Target, a DUF2188 domain-containing protein from Gammaproteobacteria: MPYFIYNIDPKKQLTYLDNNPNYREAREQARGLRAAQAEDDKGTIKIVFAQNQNEAERLLQATREAPVIGDD

Starting binder, a 125-residue nanobody (VHH): DVQLVESGGGLVQPGGSLRLSCAASGRGFGFLNMGWFRQAPGKAREFVVAINHHGTTGDAVSLEGRFTISRDNAKNTVYLQINSLRPEDTAVYYCASALPKGGKVLEKPSDYDYWGQGTLVTVSS

The site centres on a helical stretch of the target from Glu28 to Ala36. It also takes in strand residues Asn7, Thr15 to Asp18 and Ile45, and loop residues Gln37 to Glu39 and Asp41. Numbering runs sequentially along each chain and follows no antibody scheme.

None of these binders has been made or assayed, so all structures and effects on binding are computed. Each mutant is compared with the reference, the best design up to that point, which is initially the starting binder.

## Mutant 1: H53N

His53, in the binder's CDR2, hydrogen-bonds to the target's Asp18 and Gln29 and also rests against Asp18. Replacing it with asparagine is predicted to be advantageous, and this mutant becomes the reference. Asn53 keeps only the hydrogen bond to Asp18. Lost contacts do not explain a gain, though a compact amide may fit beside the carboxylate more easily than a ring does.

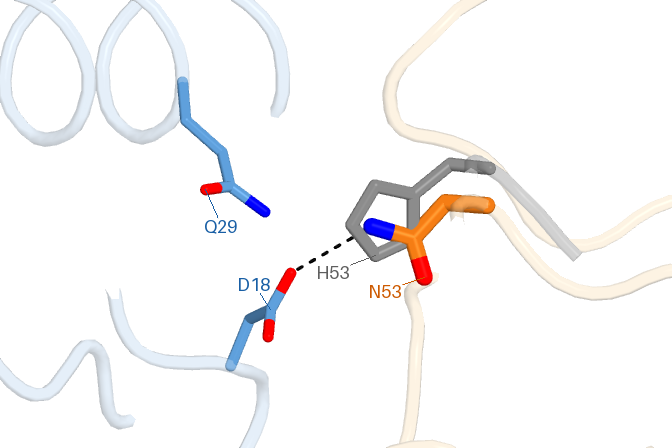
H53N beside the target's Asp18 and Gln29, with the old side chain in gray, the new one in orange and target residues in blue. The close-ups each come from a single predicted structure, whose polar contacts are dashed; the text follows the consensus of the predictions, so the two can differ.

## Mutant 2: G102K

In CDR3, the binder's Gly102 forms backbone-to-backbone hydrogen bonds with Tyr16 and Leu17 of the target strand. Lysine here is expected to hurt badly, so glycine stays. The mutant has no reliable binding pose. Pairing with the strand probably requires a close approach, or a backbone conformation, that a side chain would obstruct.

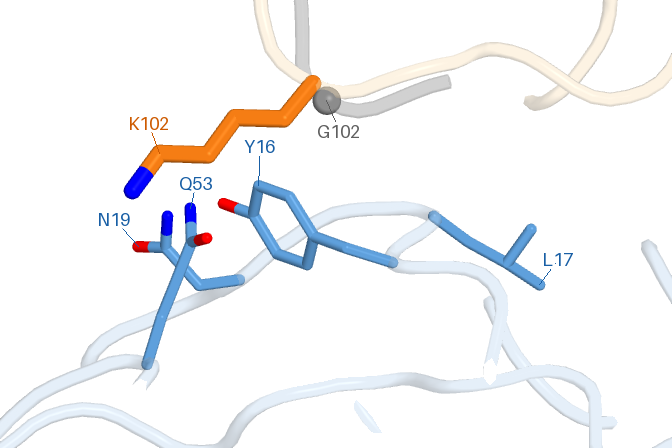
G102K overlaid on the reference pose, with the target's Tyr16, Leu17, Asn19 and Gln53.

## Mutant 3: G102R

This edit puts arginine in place of the same binder glycine, whose backbone pairs with the target's Tyr16 and Leu17. It is predicted to be severely damaging and is dropped. Again the complex cannot be modelled with confidence. The target's acidic Asp18 is nearby, but any attraction to it seems unable to offset the added bulk.

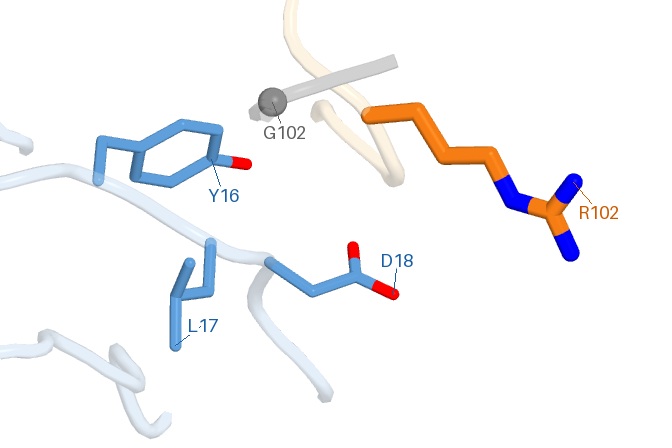
G102R with the target's Tyr16, Leu17 and Asp18.

## Mutant 4: L32D

Leu32, in the binder's CDR1, lies against Ala36 on the target helix. The switch to aspartate is expected to hurt a great deal, and the reference is unchanged. No dependable pose emerges. A carboxylate is costly to strip of water, and an alanine methyl offers it no partner, which may account for the result.

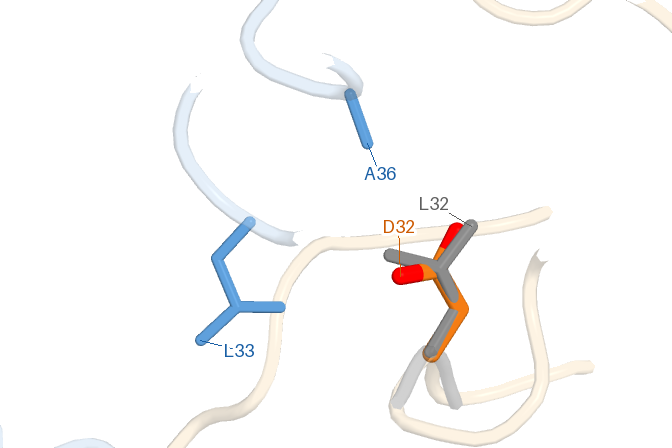
L32D overlaid on the reference pose, with the target's Leu33 and Ala36.

## Mutant 5: K108S

The binder's Lys108 is in CDR3 but makes no consistent contact with the target. Serine is predicted to be tolerated, with no clear gain, and is not carried forward. It also stays clear of the target, suggesting that neither the length nor the charge of this side chain matters much to the interface.

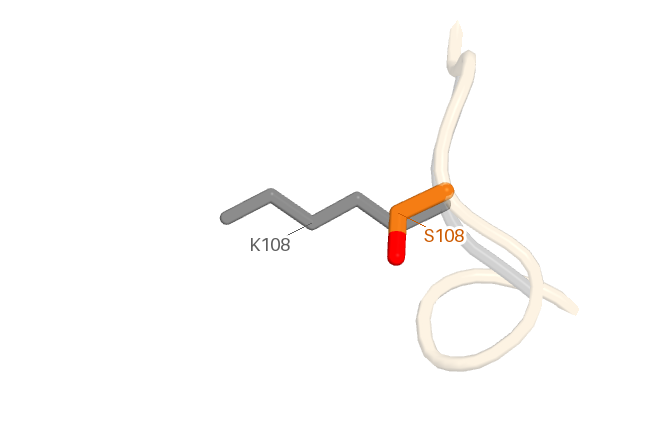
K108S, with no target residue close enough to draw.

## Mutant 6: R27W

Arg27 in the binder's CDR1 leans on Ala35 of the target helix, and this mutant replaces it with tryptophan. The prediction is that the edit is very damaging, so arginine is retained. The mutant's placement on the target is uncertain. A rigid indole may fit poorly where a flexible chain lay, and the edit also removes a positive charge near the target's Glu28.

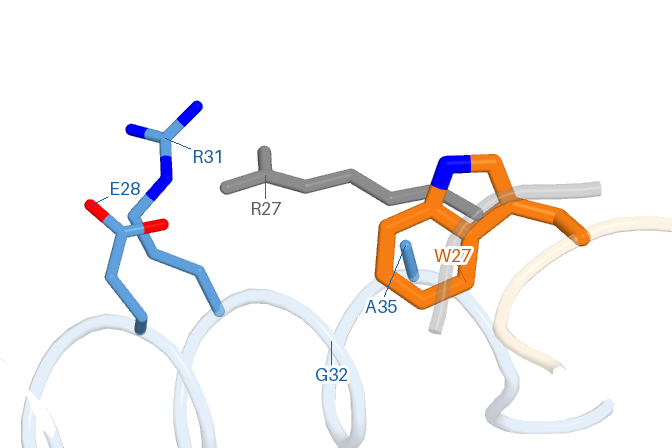
R27W with the target's Glu28, Arg31, Gly32 and Ala35.

## Mutant 7: G30E

Gly30, also in the binder's CDR1, has no lasting contact with the target. Glutamate at this position is expected to help, and the reference now carries both H53N and G30E. Glu30 does not engage the target either, so the contacts leave the gain unexplained. One possibility is that replacing a flexible glycine steadies the loop that presents the binder's Phe31 and Leu32.

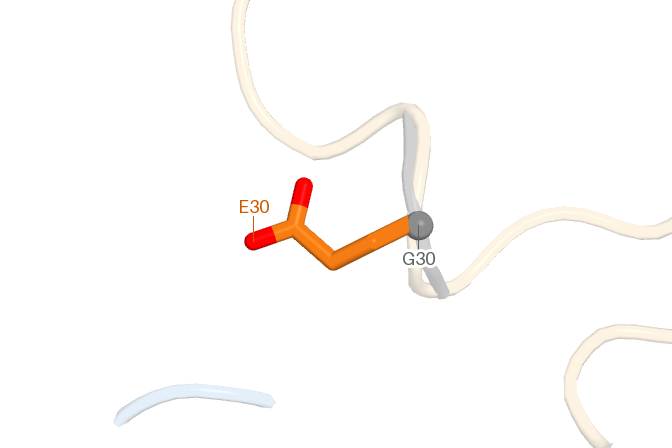
G30E, with no target residue near enough to be shown.

## Mutant 8: L32N

Here asparagine replaces the binder's Leu32, which sits against the target's Ala36. The edit is predicted to be highly damaging and is discarded. Asn32 only grazes the target's Leu33 and Ala36. Meanwhile the binder's Tyr114 gains a hydrogen bond to the Ala36 backbone and loses its packing against Gln37. Since a neutral amide fares poorly as well as aspartate, the likely problem is polarity and not charge alone.

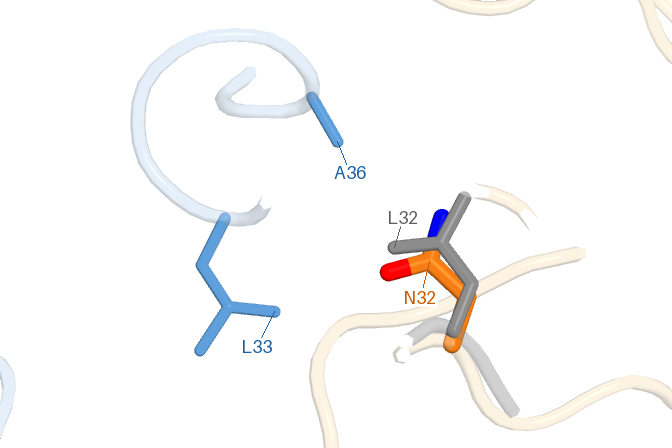
L32N with the target's Leu33 and Ala36.

## Mutant 9: L99R

Leu99 in the binder's CDR3 makes a nonpolar contact with the target's Leu33. Arginine is expected to hurt, and leucine is kept. Arg99 leaves Leu33 and reaches the target's Asn7, which it both touches and hydrogen-bonds to. The binder's Tyr114 also loses its hold on the target's Gln37 and bonds to the Ala36 backbone. The new polar contacts apparently do not repay the loss of leucine against leucine.

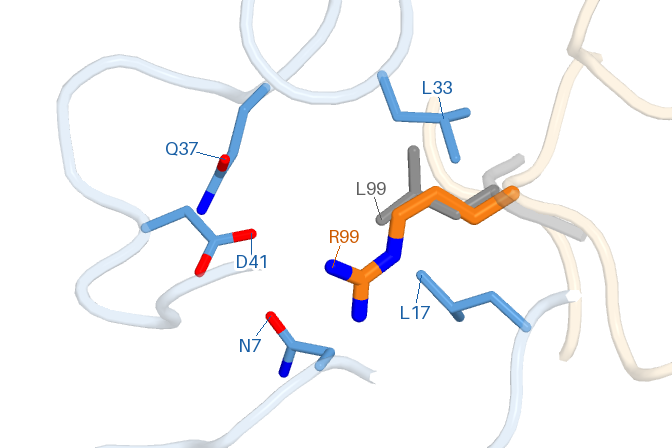
L99R with the target's Asn7, Leu17, Leu33, Gln37 and Asp41.

## Mutant 10: K101Y

The binder's Lys101, in CDR3, only brushes the target's Tyr16 and Leu17. A change to tyrosine is predicted to be damaging, so the reference stands. Tyr101 does gain a contact, lying against the target's Thr15, which leaves no obvious cause for the setback. The ring may disturb the neighbouring binder residues Pro100 and Gly102, or the lost positive charge may have been useful.

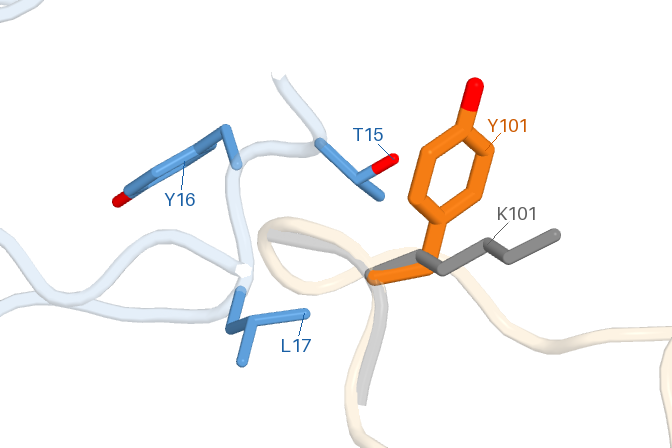
K101Y with the target's Thr15, Tyr16 and Leu17.

## Mutant 11: F31L

Phe31 in the binder's CDR1 spreads across the target helix, touching Glu28, Gln29, Gly32 and Leu33. Leucine in its place is expected to hurt considerably and is not adopted. Leu31 still meets Gln29, Gly32 and Leu33 but misses Glu28, and the binder's Leu99 loses contact with Leu33. The target's Gly32 leaves a flat patch on the helix, which a broad ring probably covers better than a branched chain.

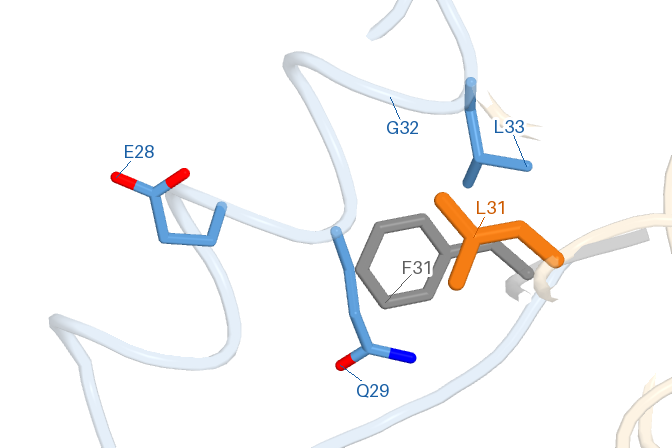
F31L with the target's Glu28, Gln29, Gly32 and Leu33.

## Mutant 12: G103A

Gly103 in the binder's CDR3 makes only glancing contact with the target's Leu17. Adding a methyl group is predicted to be tolerated but no better, and the reference keeps glycine. Ala103 has no persistent contact with the target. The position seems to lie at the edge of the interface, with room for at least a small side chain.

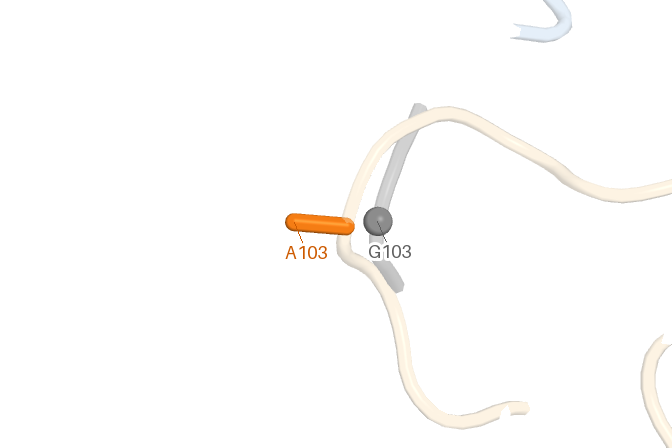
G103A, with no target residue within drawing distance.

## Mutant 13: L32I

The binder's Leu32, in contact with the target's Ala36, is exchanged for its isomer isoleucine. This edit is expected neither to help nor to hurt, and leucine remains. Ile32 only skims the target's Leu33 and Ala36, while the binder's Leu99 picks up contacts with Ala36 and Gln37, and its Asp113 with Ala38. Asparagine touches the target just as lightly but fares much worse, so nonpolar character seems to matter more here than exact shape.

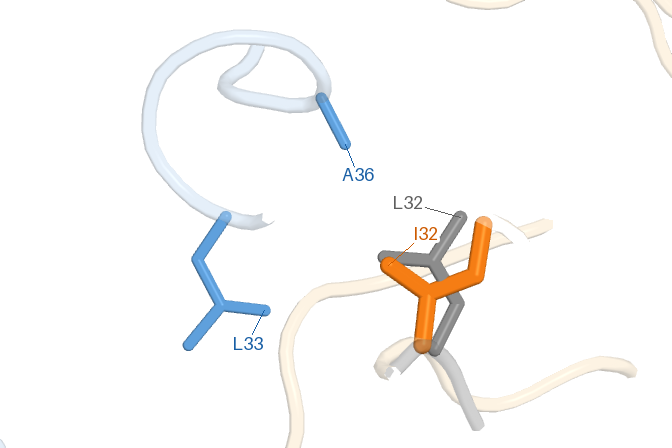
L32I with the target's Leu33 and Ala36.

## Mutant 14: P100L

Pro100 in the binder's CDR3 nestles against both Leu17 on the target strand and Leu33 on the helix. Substituting leucine is predicted to be strongly damaging, and the edit is set aside. The mutant yields no trustworthy pose. Being hydrophobic is evidently not enough: proline's compact ring probably fits this space and also shapes the loop leading to the binder's Gly102.

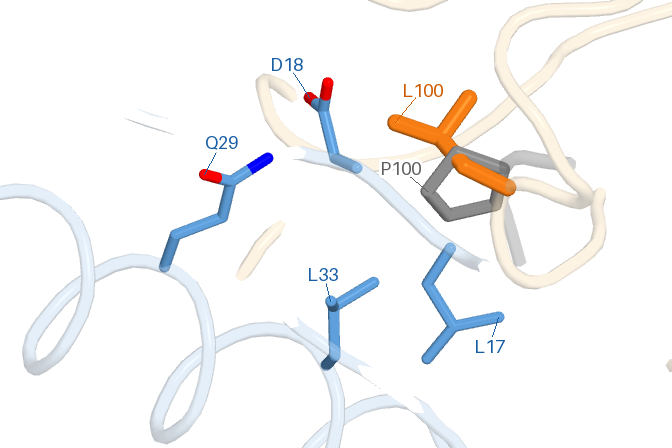
P100L with the target's Leu17, Asp18, Gln29 and Leu33.

## Mutant 15: P100R

Arginine now replaces the binder proline that bridges the target's Leu17 and Leu33. The edit is expected to hurt severely, so Pro100 stays. Arg100 touches Leu17 but not Leu33. The binder's Lys101 gains a backbone hydrogen bond with Leu17 and its Asp1 meets Ala38, but its His54 stops packing against Asp18 and its Tyr114 loses the bond to the Gln37 backbone. This widespread shift fits the idea that proline holds the loop in position.

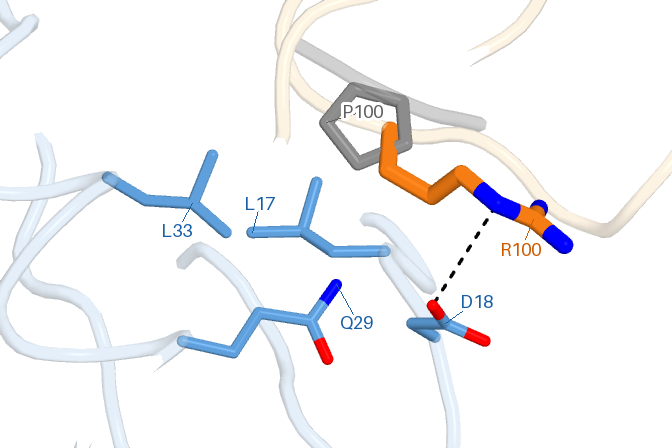
P100R with the target's Leu17, Asp18, Gln29 and Leu33.

## Mutant 16: Y114E

Tyr114, at the end of the binder's CDR3, lies against the target's Gln37 and Ala38 and hydrogen-bonds to their backbone. Glutamate is predicted to be advantageous, and it joins H53N and G30E in the reference. Glu114 keeps only the packing against Ala38, while the binder's Leu99 gains contact with Gln37. The contacts do not readily explain the gain, especially with the target's acidic Glu39 nearby. Removing the ring may let the target loop settle closer to Leu99.

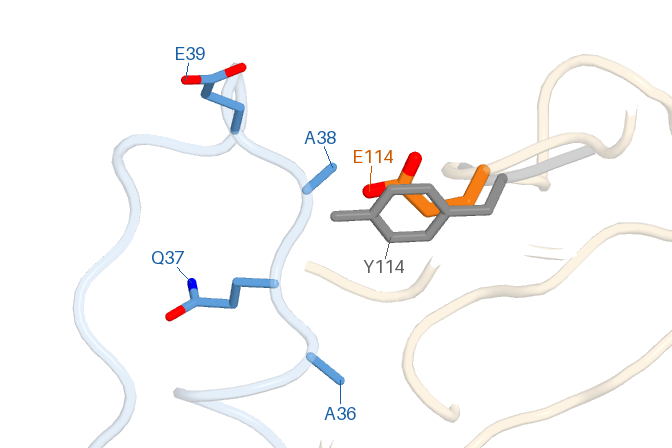
Y114E with the target's Ala36, Gln37, Ala38 and Glu39.

## Mutant 17: N53Y

The binder's Asn53, which hydrogen-bonds to the target's Asp18, is changed to tyrosine. That is expected to hurt, and asparagine is retained. Tyr53 rests against Asp18 without bonding to it, and the binder's His54 no longer packs against that residue. Taken with the original histidine, this suggests that the position suits a small hydrogen-bond donor and that a large ring crowds it.

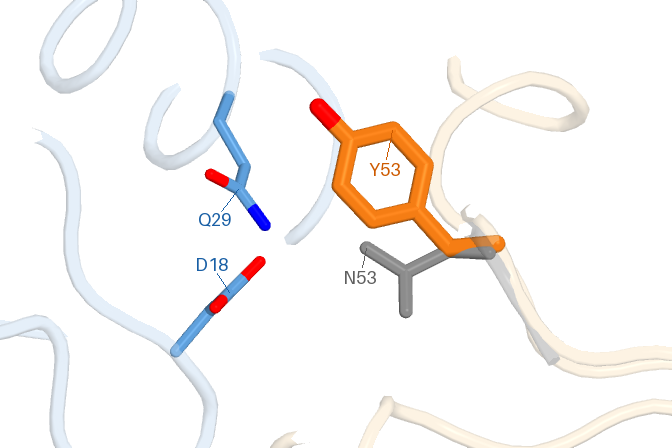
N53Y with the target's Asp18 and Gln29.

## Mutant 18: D113A

Asp113 in the binder's CDR3 is in marginal contact with the target's Ala38. Alanine is predicted to be tolerated, with essentially no change, and is not taken up. Ala113 has the same faint contact, so the carboxylate appears to contribute little at this edge of the site.

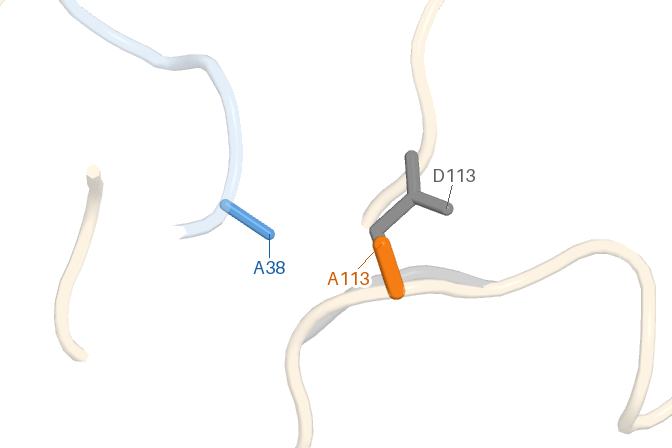
D113A with the target's Ala38.

## The resulting design

The best design overall carries G30E, H53N and Y114E. It is predicted to bind far better than the starting binder, and its interface is modelled with confidence.

Final sequence: DVQLVESGGGLVQPGGSLRLSCAASGRGFEFLNMGWFRQAPGKAREFVVAINNHGTTGDAVSLEGRFTISRDNAKNTVYLQINSLRPEDTAVYYCASALPKGGKVLEKPSDYDEWGQGTLVTVSS

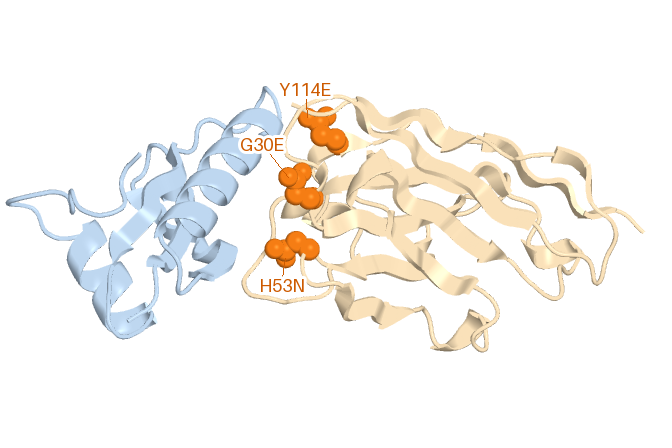
The whole final complex, with the target in pale blue, the binder in pale orange and the side chains that differ from the start as orange spheres.

## What the target wants from a binder

The predictions favor a nonpolar core over the target's Leu17, Gly32, Leu33 and Ala36. On the binder, this means a broad aromatic ring at 31, leucine or isoleucine at 32, leucine at 99 and proline at 100. Glycine is preferred at 102, where the binder backbone pairs with the target's Leu17.

Around that core, the models favor a small hydrogen-bond donor at binder position 53, which shares the target's Asp18 with His54. They also favor keeping the binder's Arg27, which in the final complex forms a salt bridge with the target's Glu28 and lies along Arg31 and Ala35. The binder's Asp1 and Val2 contact the end of the helix and the adjoining loop, but neither is varied here. Glutamate is preferred at binder positions 30 and 114 for reasons that remain unclear, while 103, 108 and 113 accept the small residues tried.

The binder edits to avoid, on these predictions, are polar residues at 32, arginine at 99, long basic side chains at 102, leucine or arginine at 100, leucine at 31 and large aromatics at 27, 53 or 101. Extra contacts alone are a poor guide, since several mutants gain them and are still predicted to bind less well.